The site on this target poses a mixed chemical problem. A helix presents a run of small and medium nonpolar side chains, which favor contact with other nonpolar groups and shelter from water. Acidic residues lie close by, on the same helix and on a neighboring loop, and they favor positive charge or hydrogen bonds. A binder has to satisfy both kinds of surface at once, with side chains that fit side by side.

The target is a putative Flp pilus-assembly TadG-like N-terminal domain-containing protein from unclassified Arthrobacter, possibly one domain of a longer chain. The binder is a nanobody, a single antibody domain that makes contact mostly through three loops, CDR1, CDR2 and CDR3.

Target sequence: MLVVTVVLAVSSVYIGHKKLLSVADGAALAAADTYSIDVDSGGTTTPLPSLQDARVEESASGYLVATGAAARFDQLTVDPATGTADGRTARVVLTAVVRPPIVNFLVPDGIPIVVQADARAQLVR

Starting binder sequence: QVQLVESGGGLVQAGGSLRLSCAASGSSASTIPIGWYRQAPGKQRELVAAITGDGSTYYADSVKGRFTLSRDNAKNTVYLQMNSLKPEDTAVYYCNVVFRGDYWGQGTQVTVSS

Computed backbone of the complex, before any changes:
């Protein structure tokens, strides 16, 4: 009985983490599409995608709103680490809380999970 | 940086209506997704409704059909129209960048008496 309860709780956290990571992957892809293009009008046309922290965060949050992710996770938050370190890769960091059945008296606030997903901004494949 | 100011709360009878306002200023004020959260005493803050810059909306199941979000990009203001209010809607209401866990204002108190 106790072993089954522990296995169920660990499985719930693992499944929650996997589902949240899938959402983060979608948000990162959406954010990577928000790039701006640096183009020199003086005759050199080597466009490069460029991402900004604020636009990555805005796009990730918009994706979560549009897909209804708030209904699927408790305390869903876009972590401040969301953004881009190099202007080329969108990084989305999401946090949420998983509340496995049965163990709620031990962890009444639930179990926090954190995921990170990256997507690179690309003009052409 | 976006600055957000809530207003419009008050005391209302059950079945009544209120309209909350969230005035946004700063860069990206017209594009940033904005959400209304509420926190009842002894409970965690919960997302009630959210709107993107292009007008896509989300509503929690507890308020669907009663609450309506709208966005006036000319004024950079988001309105939460709350109809058919119930005592369970009593809480402090906050607006914020949606899914951000920091920088909460004072909020605006909404009290629904039975």
């Amino acid at each position: 009985m106790l072993v089954v309860t522990v296995v169920l709780a660990v499985s719930s956290v693992y499944i929650g983490h996997k589902k949240l990571l899938s959402v983060a992957d979608g948000a990162a892809l959406a954010a990577a599409d928000t790039y701006s293009i640096d183009v020199d009008s003086g005759g050199t046309t080597t466009p490069l995608p460029s991402l900004q922290d604020a636009r990555v965060e805005e796009s990730a949050s918009g994706y979560l709103v549009a897909t209804g992710a708030a209904a699927r996770f408790d305390q869903l938050t876009v972590d401040p680490a969301t953004g881009t370190a190099d202007g080329r890769t969108a990084r989305v960091v999401l946090t949420a809380v998983v509340r496995p059945p049965i163990v709620n008296f031990l962890v009444p606030d639930g179990i926090p999970i954190v995921v990170q997903a990256d997507a690179r901004a690309q003009l052409v494949r | 940086q976006v600055q957000l100011v809530e207003s419009g709360g008050g005391l209302v009878q059950a079945g009544g209506s209120l309209r909350l306002s969230c005035a946004a200023s700063g860069s990206s004020a017209s594009t940033i997704p904005i959400g209304w959260y509420r926190q009842a005493p002894g409970k965690q803050r919960e997302l009630v409704a959210a709107i993107t810059g292009d007008g896509s909306t989300y509503y929690a199941d507890s308020v669907k059909g009663r609450f309506t979000l709208s966005r006036d990009n000319a004024k950079n203001t988001v309105y939460l129209q709350m109809n058919s209010l119930k005592p369970e809607d009593t809480a402090v209401y906050y607006c914020n960048v949606v899914f951000r866990g920091d920088y909460w204002g004072q909020g605006t108190q909404v009290t629904v008496s039975s």

Numbering runs sequentially along each chain, so binder positions may differ from standard antibody numbering. Every structure and binding effect described here was computed; none was measured at the bench.

In the starting model, the binder's Phe99 in CDR3 lay against the target's Ser61, Leu64, Val65, Ala70, Leu76, Thr77 and Val78. The binder's Ala50, Thr52, Tyr58 and Val98 gathered around the target's Val65. At the edges, the binder's Thr31 hydrogen-bonded to the target's Glu58, and its Arg100 formed a salt bridge with Glu57. This starting design was the first template. Each candidate was compared with the current template and replaced it only if predicted to bind better.

## Candidate 1: Pro33Lys

The first swap was Pro33Lys in CDR1, and it was predicted to diminish binding. Pro33 had rested on the target's Glu58 and Ser61. Lys33 kept those contacts, reached Gly62, and added a salt bridge to Glu58 and a hydrogen bond to that residue's backbone. Meanwhile the binder's Thr31 lost its hydrogen bond to Glu58, and Tyr58 lost contact with Ala70. The new charge pairing may not have repaid those losses. The starting design remained the template.

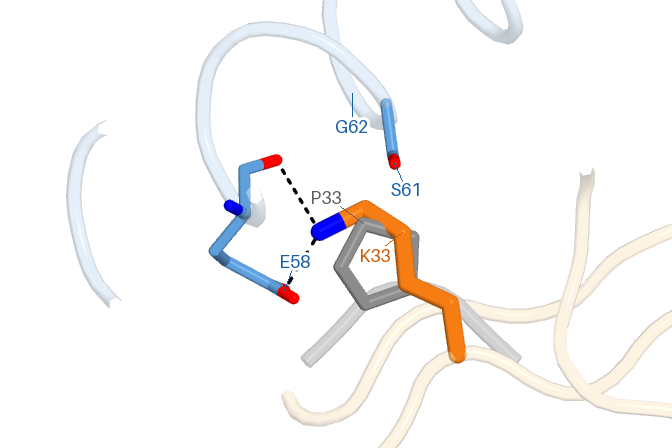
Close-up of Pro33Lys, with the old side chain in gray, the new one in orange, and the target's Glu58, Ser61 and Gly62 in blue. Throughout, dashed lines are the polar contacts of just the one model drawn; only those that persist from model to model count as bonds in the text.

## Candidate 2: Gly101Arg

In CDR3, the swap was Gly101Arg. It was predicted to boost binding, and it became the new template. Gly101 has no side chain beyond a hydrogen and had only grazed the target's Thr77. Arg101 formed a salt bridge with the target's Asp79. The likely gain is the pairing of opposite charges where there had been almost no contact.

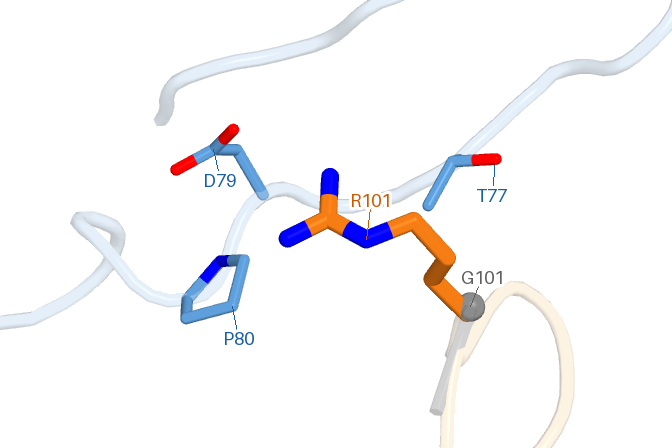
Close-up of Gly101Arg, with the target's Thr77, Asp79 and Pro80 drawn.

## Candidate 3: Phe99Ser

The next swap, Phe99Ser, also fell in CDR3. Binding was predicted to diminish greatly, so the template kept Phe99. That ring touched seven target residues, from Ser61 to Val78, and the binder's backbone there hydrogen-bonded to the backbone of Val78. With Ser99, the model no longer settled on a reliable placement, so no new contacts can be described. A small polar side chain probably could not replace the ring's broad nonpolar contact.

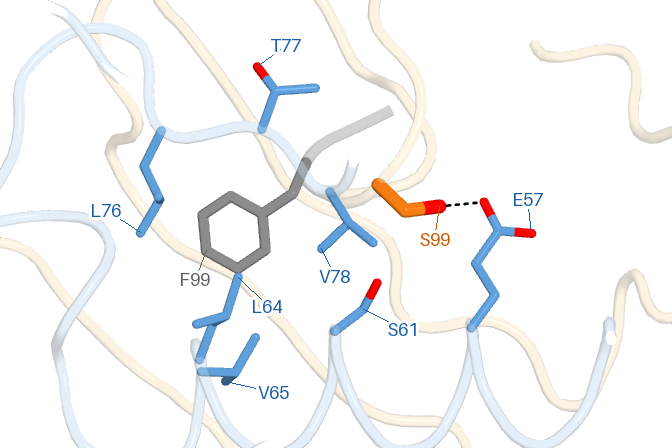
Close-up of Phe99Ser, with the target's Glu57, Ser61, Leu64, Val65, Leu76, Thr77 and Val78 drawn.

## Candidate 4: Ser56Val

Here the swap was Ser56Val in CDR2. The change was predicted to boost binding, and the template now carried Val56 alongside Arg101. Ser56 had made only marginal contact with the target's Val65, whereas Val56 lay against Ala66. A nonpolar side chain plausibly suits this nonpolar stretch of the helix better than a hydroxyl does.

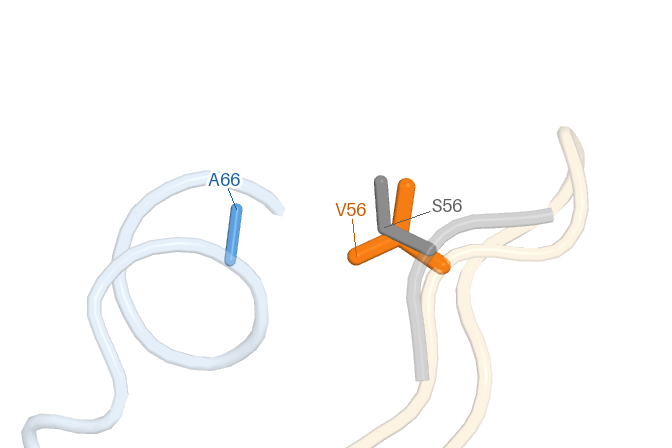
Close-up of Ser56Val, with the target's Ala66 drawn.

## Candidate 5: Ile32Arg/Phe99Asn

This candidate joined Ile32Arg in CDR1 to Phe99Asn in CDR3. Together they were predicted to diminish binding greatly, and the template was unchanged. Ile32 had touched the target's Glu58, while Phe99 had its wide nonpolar contact. Neither replacement could be placed with confidence. Losing the aromatic ring may well have mattered, as it was also absent from the poorly predicted Phe99Ser, but the share due to Arg32 is unknown.

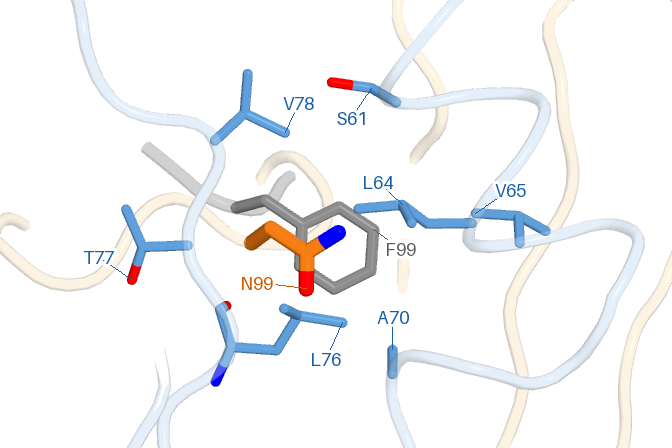
Close-up of Phe99Asn, with the target's Ser61, Leu64, Val65, Ala70, Leu76, Thr77 and Val78 drawn.

## Candidate 6: Ala50Met

The swap was Ala50Met in CDR2, and the prediction was for greatly diminished binding. The template therefore retained Ala50, whose small side chain sat against the target's Val65. The model gave no trustworthy position for the Met50 complex. One plausible reason is size: methionine is much longer than alanine and may not fit in this close contact.

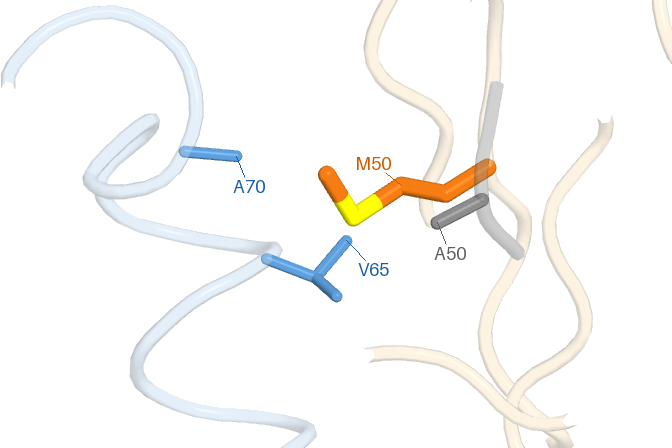
Close-up of Ala50Met, with the target's Val65 and Ala70 drawn.

## Candidate 7: Thr52Val/Arg101Asn

Two loops changed at once: Thr52Val in CDR2 and Arg101Asn in CDR3. The pair was predicted to diminish binding greatly, leaving the template in place. Val52 kept Thr52's contact with the target's Val65 and added Gly62. Asn101 touched and hydrogen-bonded to Thr77, but Arg101's salt bridge to Asp79 and hydrogen bond to Thr95 were gone. The binder's Ser28 and Gln44 also lost hydrogen bonds, to Glu58 and Gln75, while Arg100 gained a salt bridge with Glu57. Losing the charge pair with Asp79 may have contributed, but this pair cannot separate the two swaps.

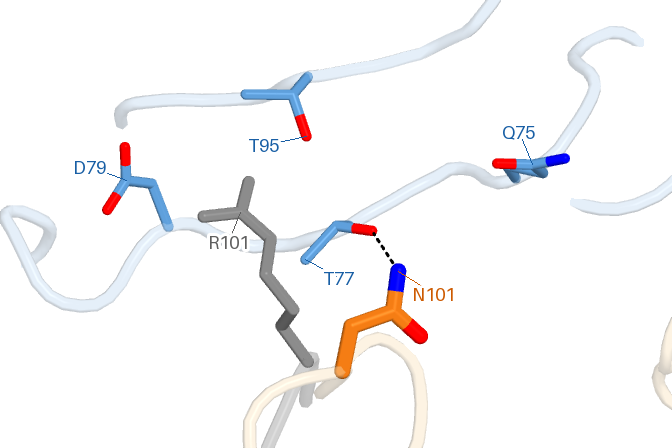
Close-up of Arg101Asn, with the target's Gln75, Thr77, Asp79 and Thr95 drawn.

## Candidate 8: Arg101Leu

Position 101 now changed alone, by Arg101Leu. Binding was predicted to diminish greatly, and Arg101 stayed in the template. Leu101 rested on the target's Thr77 but could not keep the salt bridge to Asp79 or the hydrogen bond to Thr95. The backbone of the binder's Val98 gained a hydrogen bond to Ser61. The probable cost was leaving Asp79 without its positively charged partner.

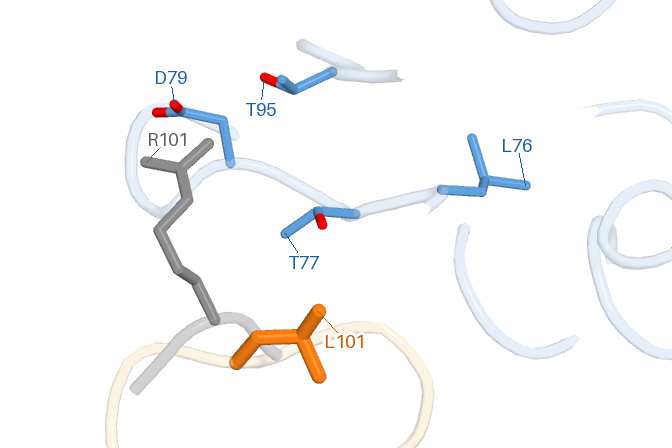
Close-up of Arg101Leu, with the target's Leu76, Thr77, Asp79 and Thr95 drawn.

## Candidate 9: Ala50Val/Arg100Glu

Ala50Val in CDR2 was combined with Arg100Glu in CDR3. Their joint effect was predicted to be greatly diminished binding, so neither entered the template. There, Ala50 met the target's Val65, while Arg100 had only slight contact with Thr77. The altered complex had no dependable modelled placement. Added bulk at 50 and reversed charge at 100 are both possible causes, and the result does not divide the blame.

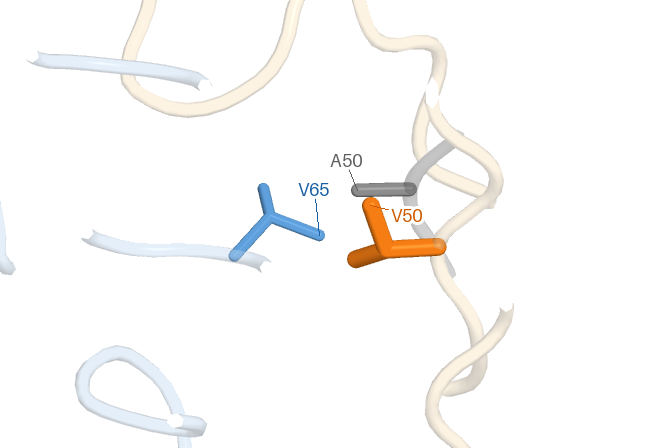
Close-up of Ala50Val, with the target's Val65 drawn.

## Candidate 10: Ile32Phe

The swap in CDR1 was Ile32Phe. It was predicted to leave binding about the same, and the template kept Ile32. Phe32 extended the contact from the target's Glu58 to Ala54 and Glu57, and the binder's Arg100 gained a salt bridge with Glu57. Against that, Ser28 lost its hydrogen bond to Glu58 and Pro33 lost contact with the same residue. These gains and losses may roughly have balanced.

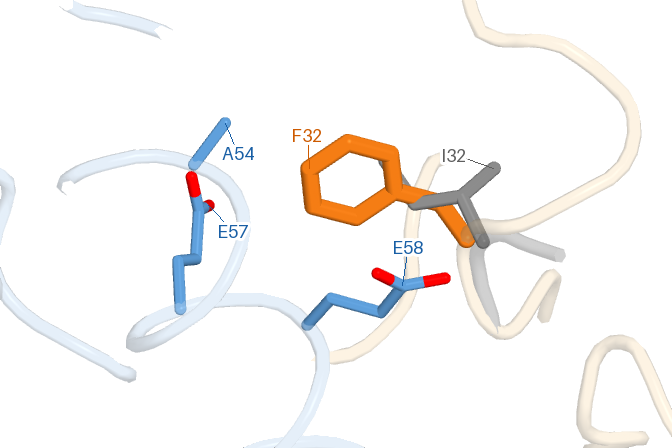
Close-up of Ile32Phe, with the target's Ala54, Glu57 and Glu58 drawn.

## Candidate 11: Phe99Arg

At the center of CDR3, the swap was Phe99Arg. It was predicted to diminish binding greatly, and the template did not change. Phe99 had spanned the nonpolar surface around the target's Leu64, Val65 and Val78. The model could not place the Arg99 complex reliably. A charged side chain is likely a poor substitute for an aromatic one on such a surface.

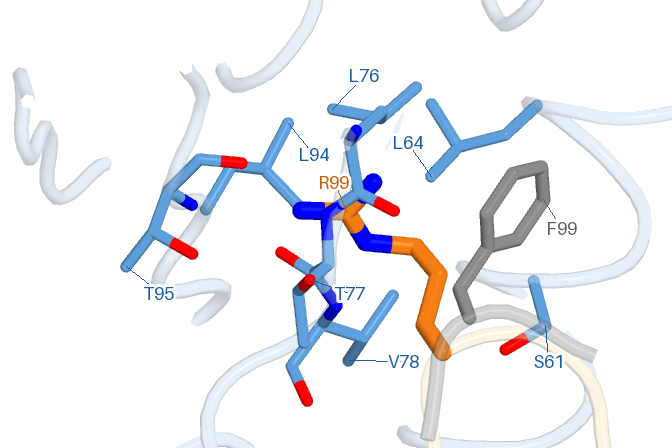
Close-up of Phe99Arg, with the variant laid onto the earlier design's pose and the target's Ser61, Leu64, Leu76, Thr77, Val78, Leu94 and Thr95 drawn.

## Candidate 12: Thr52Val

Thr52Val now appeared by itself. Even alone it was predicted to diminish binding greatly, so Thr52 remained in the template. Val52 still touched the target's Val65 and added Gly62. Elsewhere, the binder's Ser28 lost its hydrogen bond to Glu58, Pro33 its contact with Glu58, and Ala50 its contact with Val65. The direct contacts at 52 do not explain so large a drop; the losses around it may be part of the answer.

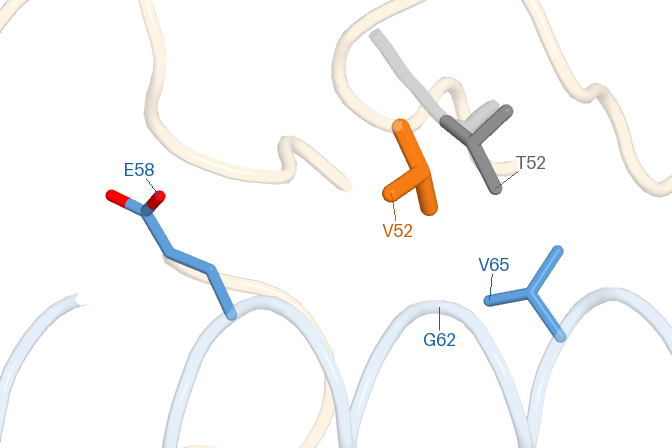
Close-up of Thr52Val, with the target's Glu58, Gly62 and Val65 drawn.

## Candidate 13: Tyr58Val/Val98Ile

This candidate paired Tyr58Val in CDR2 with Val98Ile in CDR3. The combination was predicted to diminish binding greatly and was not carried forward. Tyr58 had lain against the target's Gly68 and Ala70, and Val98 against Val65. No confident arrangement emerged for either replacement. The loss of the large tyrosine ring is one possible cause, but the two swaps were not separated.

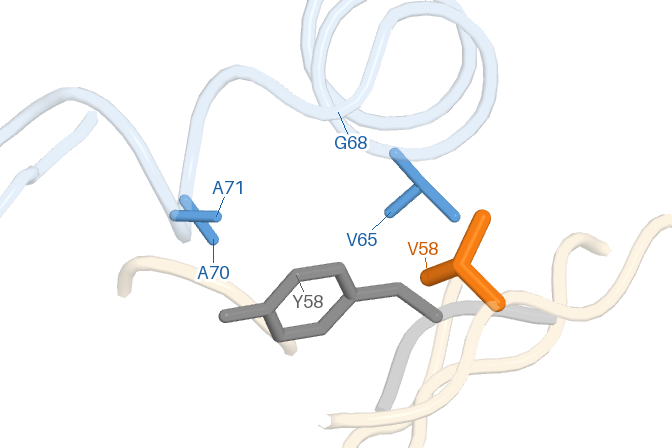
Close-up of Tyr58Val, with the target's Val65, Gly68, Ala70 and Ala71 drawn.

## Candidate 14: Tyr58Leu/Phe99Met

Here Tyr58Leu in CDR2 came with Phe99Met in CDR3. Binding was again predicted to diminish greatly, and both aromatic residues stayed in the template. Leu58 kept Gly68 and Ala70 and added the target's Val65 and Ala71. Met99 kept the backbone hydrogen bond to Val78 and most of the packing, but lost Ser61 and Val65. The binder's Leu47 gained contact with Ala70, while Arg101 lost its salt bridge to Asp79. That lost charge pair may have contributed, though neither swap can be singled out.

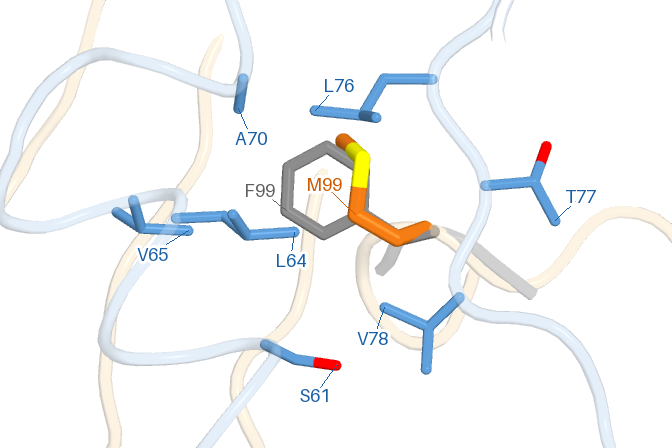
Close-up of Phe99Met, with the target's Ser61, Leu64, Val65, Ala70, Leu76, Thr77 and Val78 drawn.

## Candidate 15: Ser28Arg/Pro33Ser

Both swaps lay in CDR1: Ser28Arg and Pro33Ser. As a pair they were predicted to boost binding, and the template took on both. Ser28 had hydrogen-bonded to the target's Glu58; Arg28 instead formed a salt bridge with it and also touched Ala54. Ser33 gave up Pro33's firmer contact with Glu58 and Ser61, leaving only faint contact with Ser61, Gly62 and Val65. The new charge pair is a plausible source of the gain, but the effect of Ser33 was not isolated.

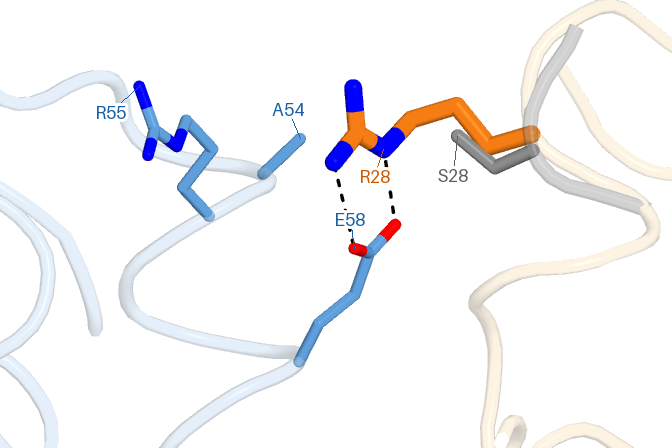
Close-up of Ser28Arg, with the target's Ala54, Arg55 and Glu58 drawn.

## Candidate 16: Val98Met

In CDR3, the swap was Val98Met. It was predicted to diminish binding, and the template kept Val98. Met98 still rested on the target's Val65, so the direct contact survived. Farther away, the binder's Tyr58 lost contact with Ala70, and Arg101 lost its salt bridge to Asp79. The longer side chain may have disturbed its neighbors.

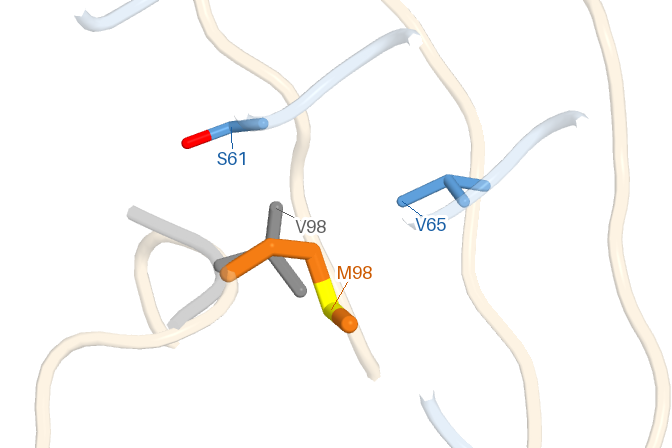
Close-up of Val98Met, with the target's Ser61 and Val65 drawn.

## Candidate 17: Arg28Val/Val98Asn

This candidate combined Arg28Val in CDR1 with Val98Asn in CDR3. The pair was predicted to diminish binding greatly, and the template stood. Val28 had no lasting contact, so Arg28's salt bridge to the target's Glu58 disappeared. Asn98 exchanged Val65 for Glu57 and Ser61, with hydrogen bonds to both, the one to Ser61 through its backbone. The whole binder shifted: Arg100 gained a salt bridge with Glu57, while Ile32, Tyr58 and Phe99 each lost a contact. Losing positive charge at 28 and nonpolar contact at 98 may both have hurt, in unknown proportions.

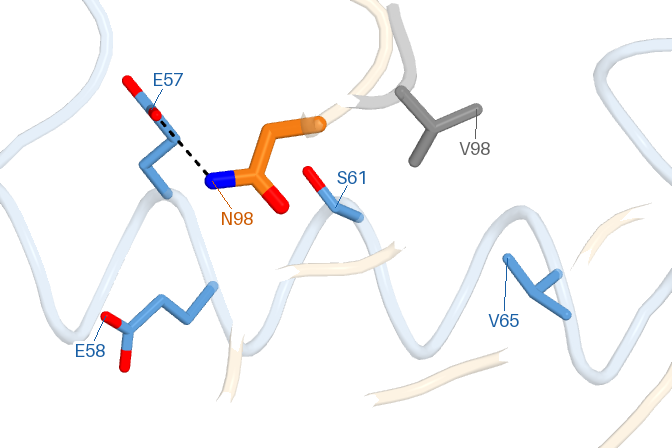
Close-up of Val98Asn, with the target's Glu57, Glu58, Ser61 and Val65 drawn.

## The final design

The best design overall was the template set by Ser28Arg/Pro33Ser, which also carried Gly101Arg and Ser56Val. Its binding was predicted to be far stronger than that of the starting design, and its modelled interface was confident.

Final binder sequence: QVQLVESGGGLVQAGGSLRLSCAASGSRASTISIGWYRQAPGKQRELVAAITGDGVTYYADSVKGRFTLSRDNAKNTVYLQMNSLKPEDTAVYYCNVVFRRDYWGQGTQVTVSS

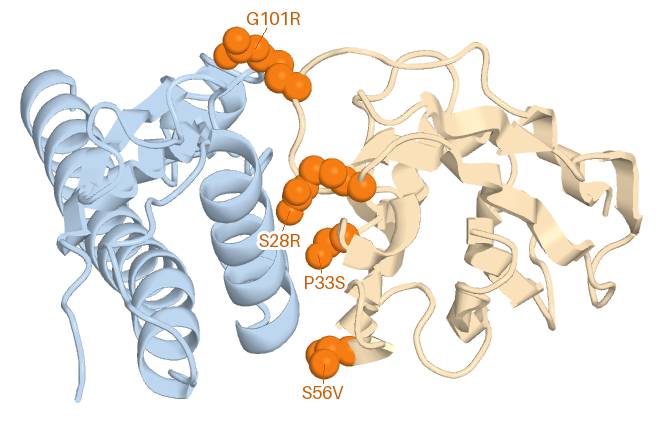
The whole final complex, with the target in pale blue, the binder in pale orange, and the side chains that differ from the start shown as orange spheres.

## What this target wants from a binder

The predictions favor a nonpolar center with positive charge at its edges. Phenylalanine at binder position 99 is the broadest contact, spanning the target's Ser61, Leu64, Val65, Ala70, Leu76, Thr77 and Val78. Serine and arginine there were each predicted to be far worse alone; asparagine and methionine also fared badly, but in company with other swaps.

Around that center, fit matters as much as greasiness. Position 50 favors small alanine over methionine, and valine failed only in a pair. Position 52 favors threonine over valine, although the contacts do not fully explain why. Position 56, by contrast, favors valine against the target's Ala66. Position 98 favors valine over methionine; isoleucine and asparagine were seen only in losing pairs. Tyrosine at 58 is worth keeping, but its replacements were never judged alone.

At the edges, arginine at 101 has the clearest support, pairing with the target's Asp79. Arginine at 28 probably helps by pairing with Glu58, though it arrived with serine at 33. Positive charge is not welcome everywhere near Glu58: lysine at 33 was predicted to weaken binding. Position 32 tolerates isoleucine or phenylalanine about equally. The predictions therefore favor keeping Phe99 and its close-fitting neighbors, placing arginine where it meets an acidic partner, and avoiding extra bulk at 50 or 98.